# Nanobody mutations against a DjlA co-chaperone domain

The target is the co-chaperone DjlA N-terminal domain-containing protein from Fulvivirga.

Target sequence: MALSHEEKLSHLLDLMNLAKADEQISKIETIYILKVAERLGIDQLELARLEALGIEKRSIPKAEHHIIPLFHRSLILMGIDTRINDEEIGFCKNLGLQMGLNLYAINDIIQLALNGYEFMDPQQINDIFKKYYN

Starting nanobody, numbered sequentially rather than by an antibody scheme: EVQLVESGGGLVQPGGSLRLSCAASGRTFNVVSMGWFRQAPGKGRELVASINIDEDTKYYPDSVEGRFTISRDNAKRMVYLQMNSLRAEDTAVYYCAAAKIVGYRFLRLYWGQGTQVTVSS

Here is the predicted structure of the unmutated complex.
């Protein structure tokens, strides 16, 4: 199943809040979020209003194959300007937990990102999560 | 800083057509999207059409899809809304809007003054 409209808006709002975790959003972070919105088919004027108005009901998908790409985008955004701060780390961990992801896998993934590892696609993080299925 | 001026509103019978125009001026650097919102009396503003400047990608909500068409002319810095098969529920003030990347903030919306569209027998 594809993501619902509400799930797409919730994801984009999560990305915006992650980028603003230290109270400022950079231009490169803004452009990245605009590109994600475009890929999801979310209008950029609607996105601009989403930041101001929020959403009434946050919606997180339940299927892992939908969750993994969402978490992957959060990781990309966290490291996009080559600086990762504690506020972003905390926010990203919390997003993963809210999505129902394994805490130990989340910690491994974030540690790799802090050491400079770049996740090119969602499969790379999916492989880490698989290590914790058993 | 970004200034938007709408024109083309008016009175039209149900089933008729109107074409709205929006002229953009000022500091339009980093404007990434333009579009049209409408506001009926006692209601909030709702998006009715938008266009991404770089990709020419268009969006319409279900309420107007198939009836409204957004287009633009980059040379004239103009955005147009062609409205066909108009219905009484399309009666509203129509506002041109633009989203611009602004420094250490995400996006800023800029609004025109609005143009009245009335669909009535």
């Amino acid at each position: 199943m594809a993501l619902s409209h509400e799930e797409k808006l919730s994801h984009l709002l999560d990305l915006m809040n992650l980028a603003k975790a230290d109270e400022q959003i950079s231009k490169i972070e803004t452009i990245y979020i605009l590109k994600v919105a475009e890929r999801l088919g979310i209008d950029q004027l609607e996105l601009a209003r989403l930041e101001a108005l929020g959403i009434e009901k946050r919606s997180i998908p339940k299927a892992e194959h939908h969750i993994i790409p969402l978490f992957h985008r959060s990781l990309i955004l966290m490291g996009i300007d080559t600086r990762i701060n504690d506020e972003e780390i905390g926010f990203c961990k919390n997003l993963g937990l809210q999505m129902g992801l394994n805490l130990y896998a989340i910690n491994d993934i974030i540690q790799l990102a802090l050491n400079g590892y770049e996740f090119m696609d969602p499969q790379q993080i999916n492989d880490i999560f698989k290590k914790y299925y058993n | 800083e970004v200034q938007l001026v709408e024109s083309g509103g008016g009175l039209v019978q149900p089933g008729g057509s109107l074409r709205l125009s929006c002229a953009a001026s000022g500091r339009t650097f980093n404007v990434v999207s333009m579009g049209w919102f409408r506001q009926a009396p006692g209601k909030g503003r709702e998006l009715v059409a938008s266009i991404n400047i770089d990709e020419d990608t268009k969006y319409y909500p279900d309420s107007v899809e198939g009836r409204f068409t957004i287009s633009r002319d980059n040379a004239k810095r103009m955005v147009y809304l062609q409205m066909n098969s108009l219905r009484a529920e399309d009666t509203a003030v129509y506002y041109c809007a633009a989203a611009k990347i602004v420094g250490y903030r995400f996006l800023r919306l800029y609004w025109g003054q609005g143009t009245q569209v009335t669909v009535s027998s």

Every structure and binding outcome here is a computed prediction, not a measurement.

## CDR3 and the target's helices

Q: Binder Thr57 in CDR2 grazes target Glu38, and binder Leu109 in CDR3 rests on target Ala48 and Arg49. What does T57A + L109I do?

A: Predicted affinity is higher, and this mutant becomes the baseline. Ile109 keeps both partners, while Ala57 has no steady contact. Elsewhere, the binder gains packing on target Gln44, Leu45 and Glu46 and loses some on Leu34 and Asp43. It may be settling into a better fit, though neither mutation can be credited alone.

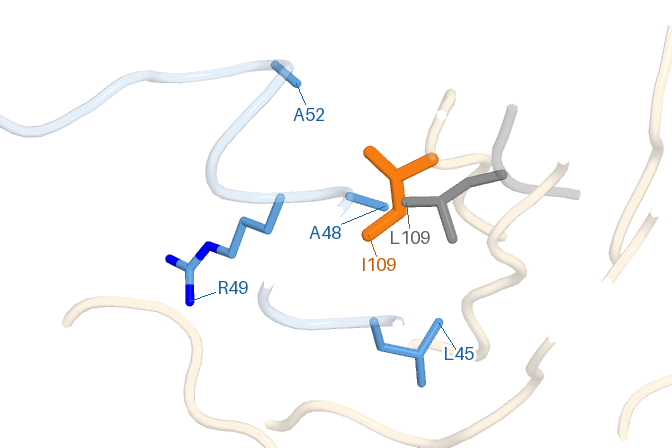
L109I beside target Leu45, Ala48, Arg49 and Ala52, with the old side chain gray, the new one orange and target residues blue. The close-ups each come from a single predicted structure, whose polar contacts are dashed; the text counts only contacts that most of the models share.

Q: Binder Phe106 in CDR3 lies against target Met16, Ile25, Thr30, Ile33, Leu34, Leu47 and Glu51. How does F106Q fare?

A: It ranks worse, so the baseline stays. Gln106 holds no steady contact, and the backbone hydrogen bond between binder Arg45 and target Arg49 disappears. In this loop, glutamine apparently gives up the ring's largely hydrophobic packing without enough in return, despite new polar contacts elsewhere with target Lys27 and Lys35.

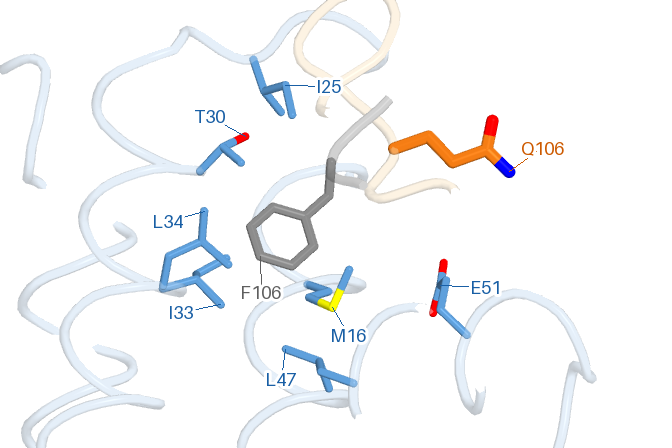
F106Q among target Met16, Ile25, Thr30, Ile33, Leu34, Leu47 and Glu51.

## Around the target's Leu45

Q: Binder Gly35, at the end of CDR1, makes only faint contact with target Leu45. What follows from G35T?

A: The mutant is far less likely to bind, by the model, and is set aside. No reliable pose emerges. Glycine has no side chain, so a plausible explanation is that threonine fills space needed by target Leu45.

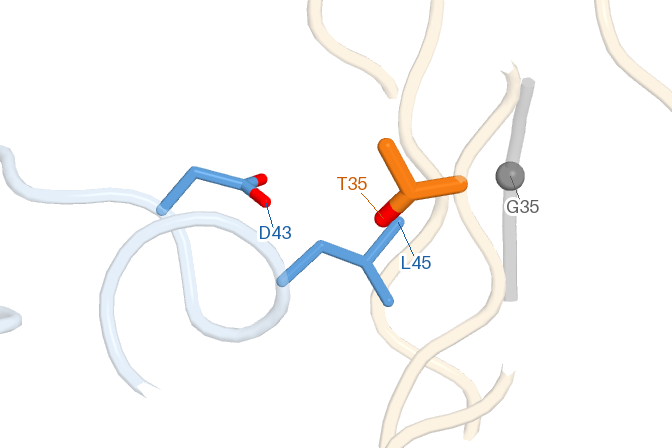
G35T overlaid on the baseline's pose, near target Asp43 and Leu45.

Q: Next door, binder Met34 also skims target Leu45. What is the effect of M34F?

A: Predicted affinity is essentially unchanged, and the baseline keeps Met34. Phe34 touches the leucine just as lightly. Binder Trp111 gains packing on target Arg49, while binder Ser50 loses it on Leu45. Position 34 usually faces a nanobody's core, which may explain why this hydrophobic swap matters so little.

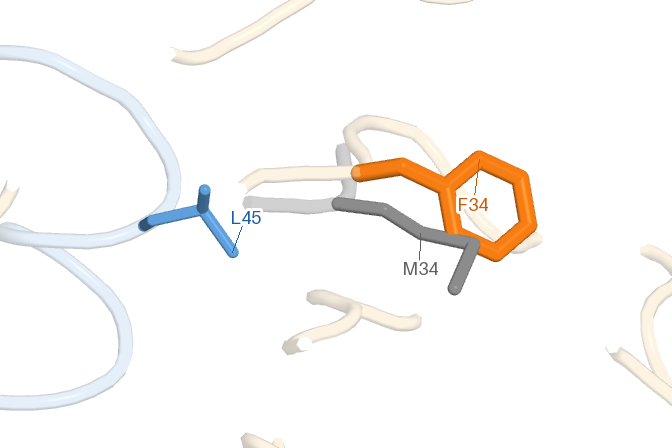
M34F with target Leu45.

Q: Binder Ile109 packs against target Ala48 and Arg49. How does I109Y compare?

A: It is computed to be strongly unfavorable and is dropped. The model cannot place the binder with confidence. Leucine and isoleucine both fit against this helix, so tyrosine's long, rigid side chain is probably too large.

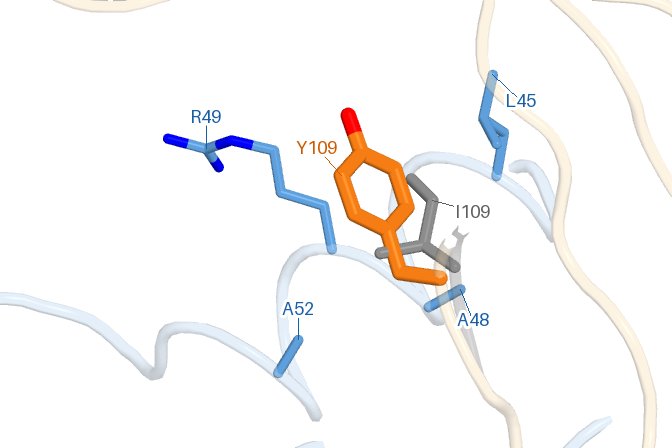
I109Y beside target Leu45, Ala48, Arg49 and Ala52.

Q: Binder Ala57 in CDR2 and Val102 in CDR3 have no lasting target contacts, and binder Arg108 just brushes target Ala48. What comes of A57S + V102S + R108K?

A: The ranking is about the same, and none of the three is kept. The new side chains make no steady contacts, suggesting that these positions are peripheral. Elsewhere, packing gained on target Asp43, Leu45 and Arg49 may offset losses that include binder Arg105's salt bridge to target Glu51.

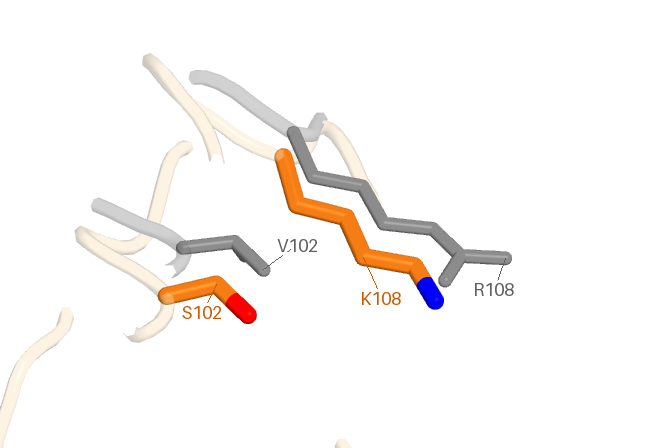
R108K and V102S, with no target residue close enough to be drawn.

Q: Binder Met34 and Gly35 lie at the edge of target Leu45, while binder Leu107 in CDR3 packs on target Leu47 and Ala48. What does M34Y + G35T + L107N do?

A: This combination is predicted to diminish binding sharply, leaving the baseline in place. It has no dependable pose. G35T did the same alone and could account for the result. Polar asparagine also seems a poor match for a leucine and an alanine, but its effect cannot be separated out.

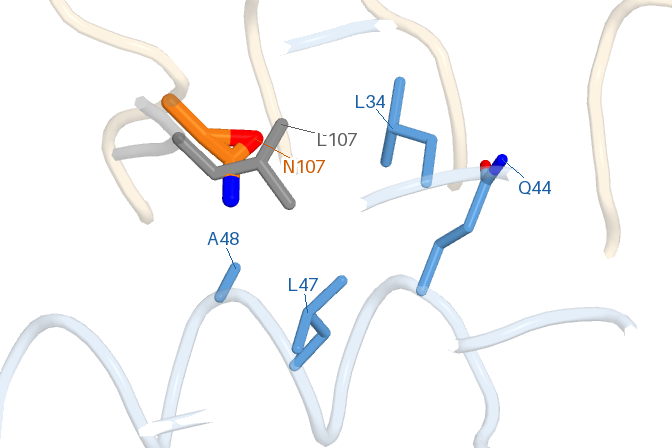
L107N overlaid on the baseline's pose, near target Leu34, Gln44, Leu47 and Ala48.

Q: Binder Gly35 has only its marginal contact with target Leu45. What happens with the hydrophobic substitution G35L?

A: Predicted affinity is much lower, and glycine stays. Again the model finds no convincing complex. Since polar threonine and nonpolar leucine fare alike, the likely obstacle is size rather than polarity.

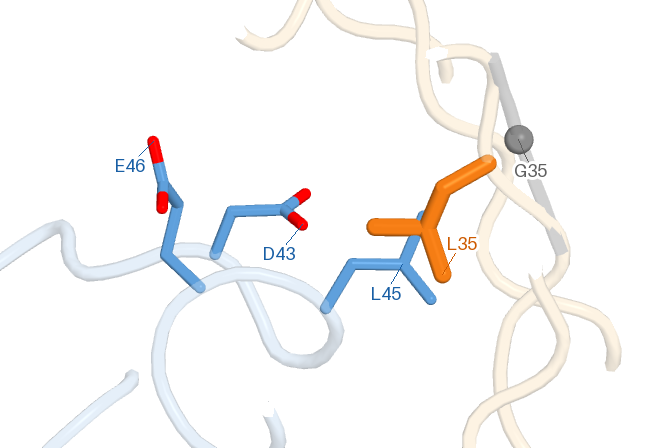
G35L overlaid on the baseline's pose, near target Asp43, Leu45 and Glu46.

## The CDR loops beside the target's Leu34 and Asp43

Q: Binder Tyr59 in CDR2 grazes target Asp43, and binder Phe106 fills the mostly hydrophobic patch around target Ile25, Leu34 and Leu47. How does Y59F + F106R fare?

A: It ranks far worse and is discarded. Phe59 still grazes the aspartate, but Arg106 finds no steady partner. The binder also loses its salt bridge to target Glu51 and its backbone hydrogen bond with Arg49. A long, charged side chain at a hydrophobic patch is the likelier cause, although neither mutation is tested alone.

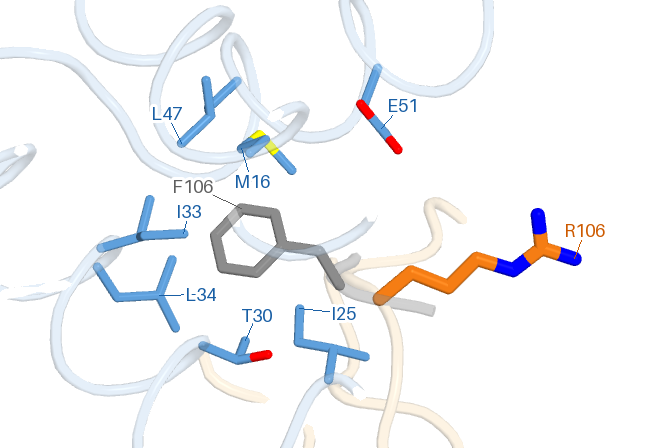
F106R among target Met16, Ile25, Thr30, Ile33, Leu34, Leu47 and Glu51.

Q: Binder Val32 in CDR1 packs on target Gln44. In CDR3, Tyr104 lightly touches target Ile25, and Arg105 forms a salt bridge with target Glu51. What is the result of V32I + Y104G + R105G?

A: The mutant is more likely to bind, by the model, and becomes the baseline. Ile32 reaches target Leu34 as well as Gln44. The salt bridge is gone, and the glycines make light contacts along target Glu23, Gln24, Ile25 and Thr30. Extra hydrophobic reach, a more pliable CDR3, or both could be responsible.

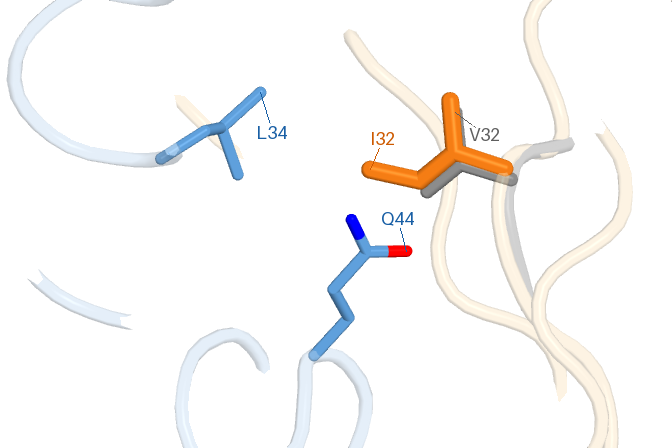
V32I with target Leu34 and Gln44.

Q: In CDR2, binder Ser50 hydrogen-bonds to target Asp43, and binder Asn52 sits at the fringe of target Gln44. What does S50A + N52Y do?

A: The pair is computed to be highly unfavorable, so the baseline holds. No trustworthy pose is found. Alanine lacks the hydroxyl that bonds to the aspartate, and tyrosine may crowd the glutamine, so either could be the cause.

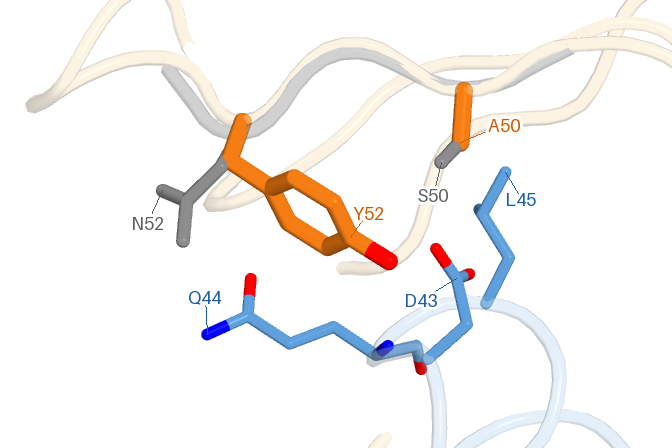
N52Y and S50A overlaid on the baseline's pose, near target Asp43, Gln44 and Leu45.

Q: Binder Ile32 spans target Leu34 and Gln44, while binder Gly105 brushes target Ile25 and Thr30. How does I32Y + G105M compare?

A: Predicted affinity falls steeply, and both mutations are left behind. Tyr32 has no steady contact, and Met105 only grazes target Thr30. Binder Ser33 loses its packing on target Leu45, and binder Arg45 its bond with Arg49. Tyrosine may be too bulky for the space that isoleucine fills, though methionine could contribute.

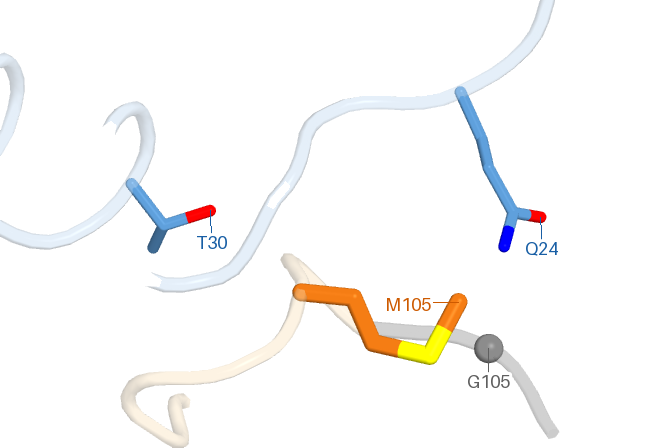
G105M near target Gln24 and Thr30, with the baseline binder overlaid on the mutant's pose.

Q: Binder Ser33 in CDR1 packs on target Leu45, which Ala98 in CDR3 barely reaches. Binder Ile109 covers target Ala48 and Arg49. What follows from S33N + A98T + I109V?

A: This mutant ranks worse and is not adopted. Asn33 keeps the leucine contact and adds a hydrogen bond to target Asp43, while Thr98 stays marginal. The shorter Val109 reaches only Ala48, and other binder contacts with target Leu34, Arg49 and Glu51 lapse. These losses seem to outweigh the new bond.

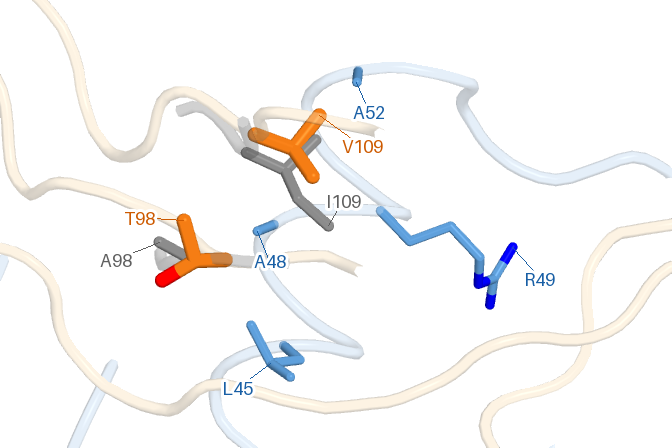
I109V and A98T beside target Leu45, Ala48, Arg49 and Ala52.

## The CDR3 tip and the CDR1 contacts

Q: Binder Gly105 skims target Ile25 and Thr30, Phe106 occupies the hydrophobic patch beside them, and Leu107 lies on target Leu47 and Ala48. What is the effect of G105S + F106S + L107E?

A: The mutant is much less likely to bind, by the model, and the baseline is retained. None of the new residues holds a steady contact, and CDR1 loses packing on target Leu34 and Leu45. Removing both large hydrophobic side chains probably loosens the loop, and glutamate may also be repelled by this acidic surface.

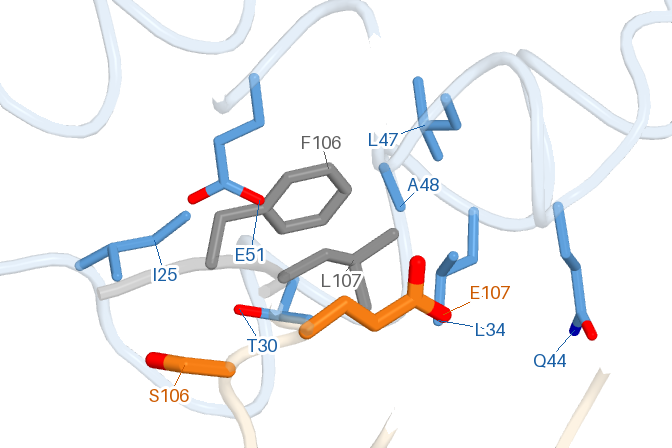
F106S and L107E near target Ile25, Thr30, Leu34, Gln44, Leu47, Ala48 and Glu51.

Q: Binder Ile32 rests on target Leu34 and Gln44, and binder Ala97, at the base of CDR3, just touches target Leu45. How does I32H + A97K fare?

A: It is predicted to diminish binding greatly and goes no further. The model settles on no clear pose. Histidine, like tyrosine, puts a ring where branched aliphatic residues fit, while lysine may force bulk and charge against the leucine. Their effects cannot be told apart.

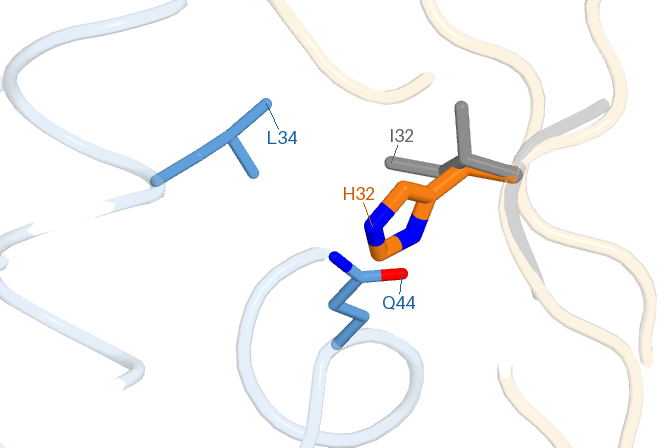
I32H overlaid on the baseline's pose, near target Leu34 and Gln44.

Q: Binder Ser33 sits against target Leu45. What does S33I do?

A: Predicted affinity is lower, so serine remains. Ile33 packs on both target Gln44 and Leu45, but neighboring binder Ile32 loses both its contacts, and the backbone bond with target Arg49 goes too. The larger residue seems to gain its own contacts by displacing others, as Asn33 may also have done.

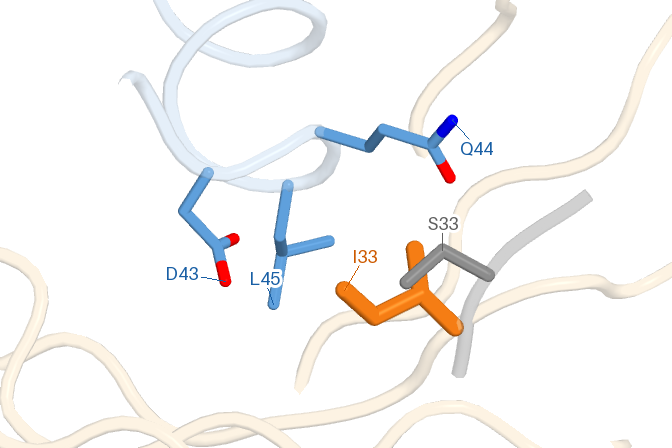
S33I with target Asp43, Gln44 and Leu45.

Q: Binder Phe106 still contacts target Met16, Ile25, Thr30, Ile33, Leu34, Leu47 and Glu51. How does F106Q fare on the present baseline?

A: This time it is predicted to boost binding, and it is kept. Gln106 hydrogen-bonds to target Glu51, while binder Gly104 and Gly105 gain backbone hydrogen bonds with target Lys27 and Thr30, respectively. Only V32I + Y104G + R105G separates this from the earlier attempt. The glycines probably let the loop adopt a new shape, and removing Arg105 may have freed target Glu51 for glutamine.

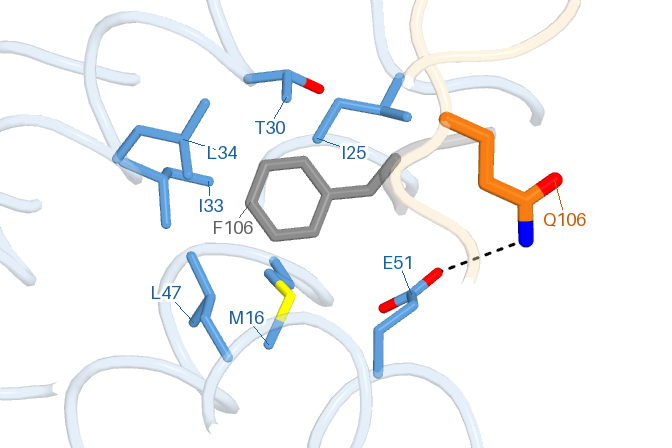
F106Q among target Met16, Ile25, Thr30, Ile33, Leu34, Leu47 and Glu51.

## The interface as a whole

That last mutant is the best design overall. It carries V32I + T57A + Y104G + R105G + F106Q + L109I, ranks far better than the start and has a confidently predicted interface.

Final sequence: EVQLVESGGGLVQPGGSLRLSCAASGRTFNVISMGWFRQAPGKGRELVASINIDEDAKYYPDSVEGRFTISRDNAKRMVYLQMNSLRAEDTAVYYCAAAKIVGGGQLRIYWGQGTQVTVSS

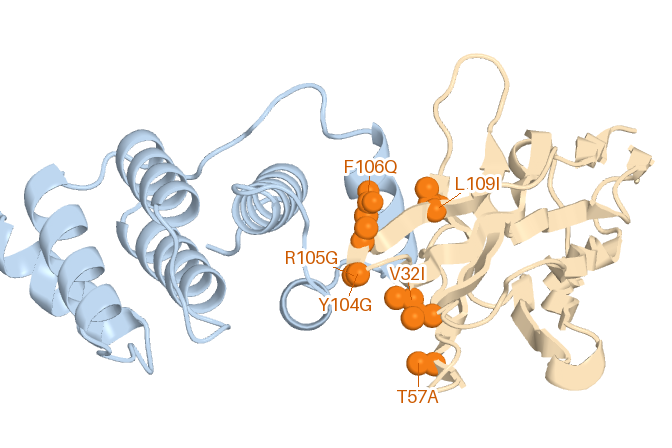
The final complex, with the target pale blue, the binder pale orange and side chains that differ from the start shown as orange spheres.

The predictions favor room for target Leu45, which packs against binder Ser33 and Phe37. Keep binder positions 33 and 35 small, ideally serine and glycine. Around them, medium aliphatic side chains suit the target's helices: binder Ile32 on target Leu34 and Gln44, Leu107 on Leu47 and Ala48, and Ile109 on Ala48 and Arg49. Avoid tyrosine at 109. Rings at 32 and a charge at 97 also look unfavorable, though they were tested only in combinations.

The favored designs keep binder Ser50's hydrogen bond to target Asp43 and binder Arg45's backbone bond with target Arg49, which many lower-ranking mutants lose.

At the CDR3 tip, the preference depends on context. With binder Tyr104 and Arg105 present, the predictions favor Phe106 on the hydrophobic patch. With glycines at 104 and 105, and Ile32 in place, they favor Gln106, with hydrogen bonds from the loop to target Lys27, Thr30 and Glu51. Avoid changing position 106 without considering its neighbors.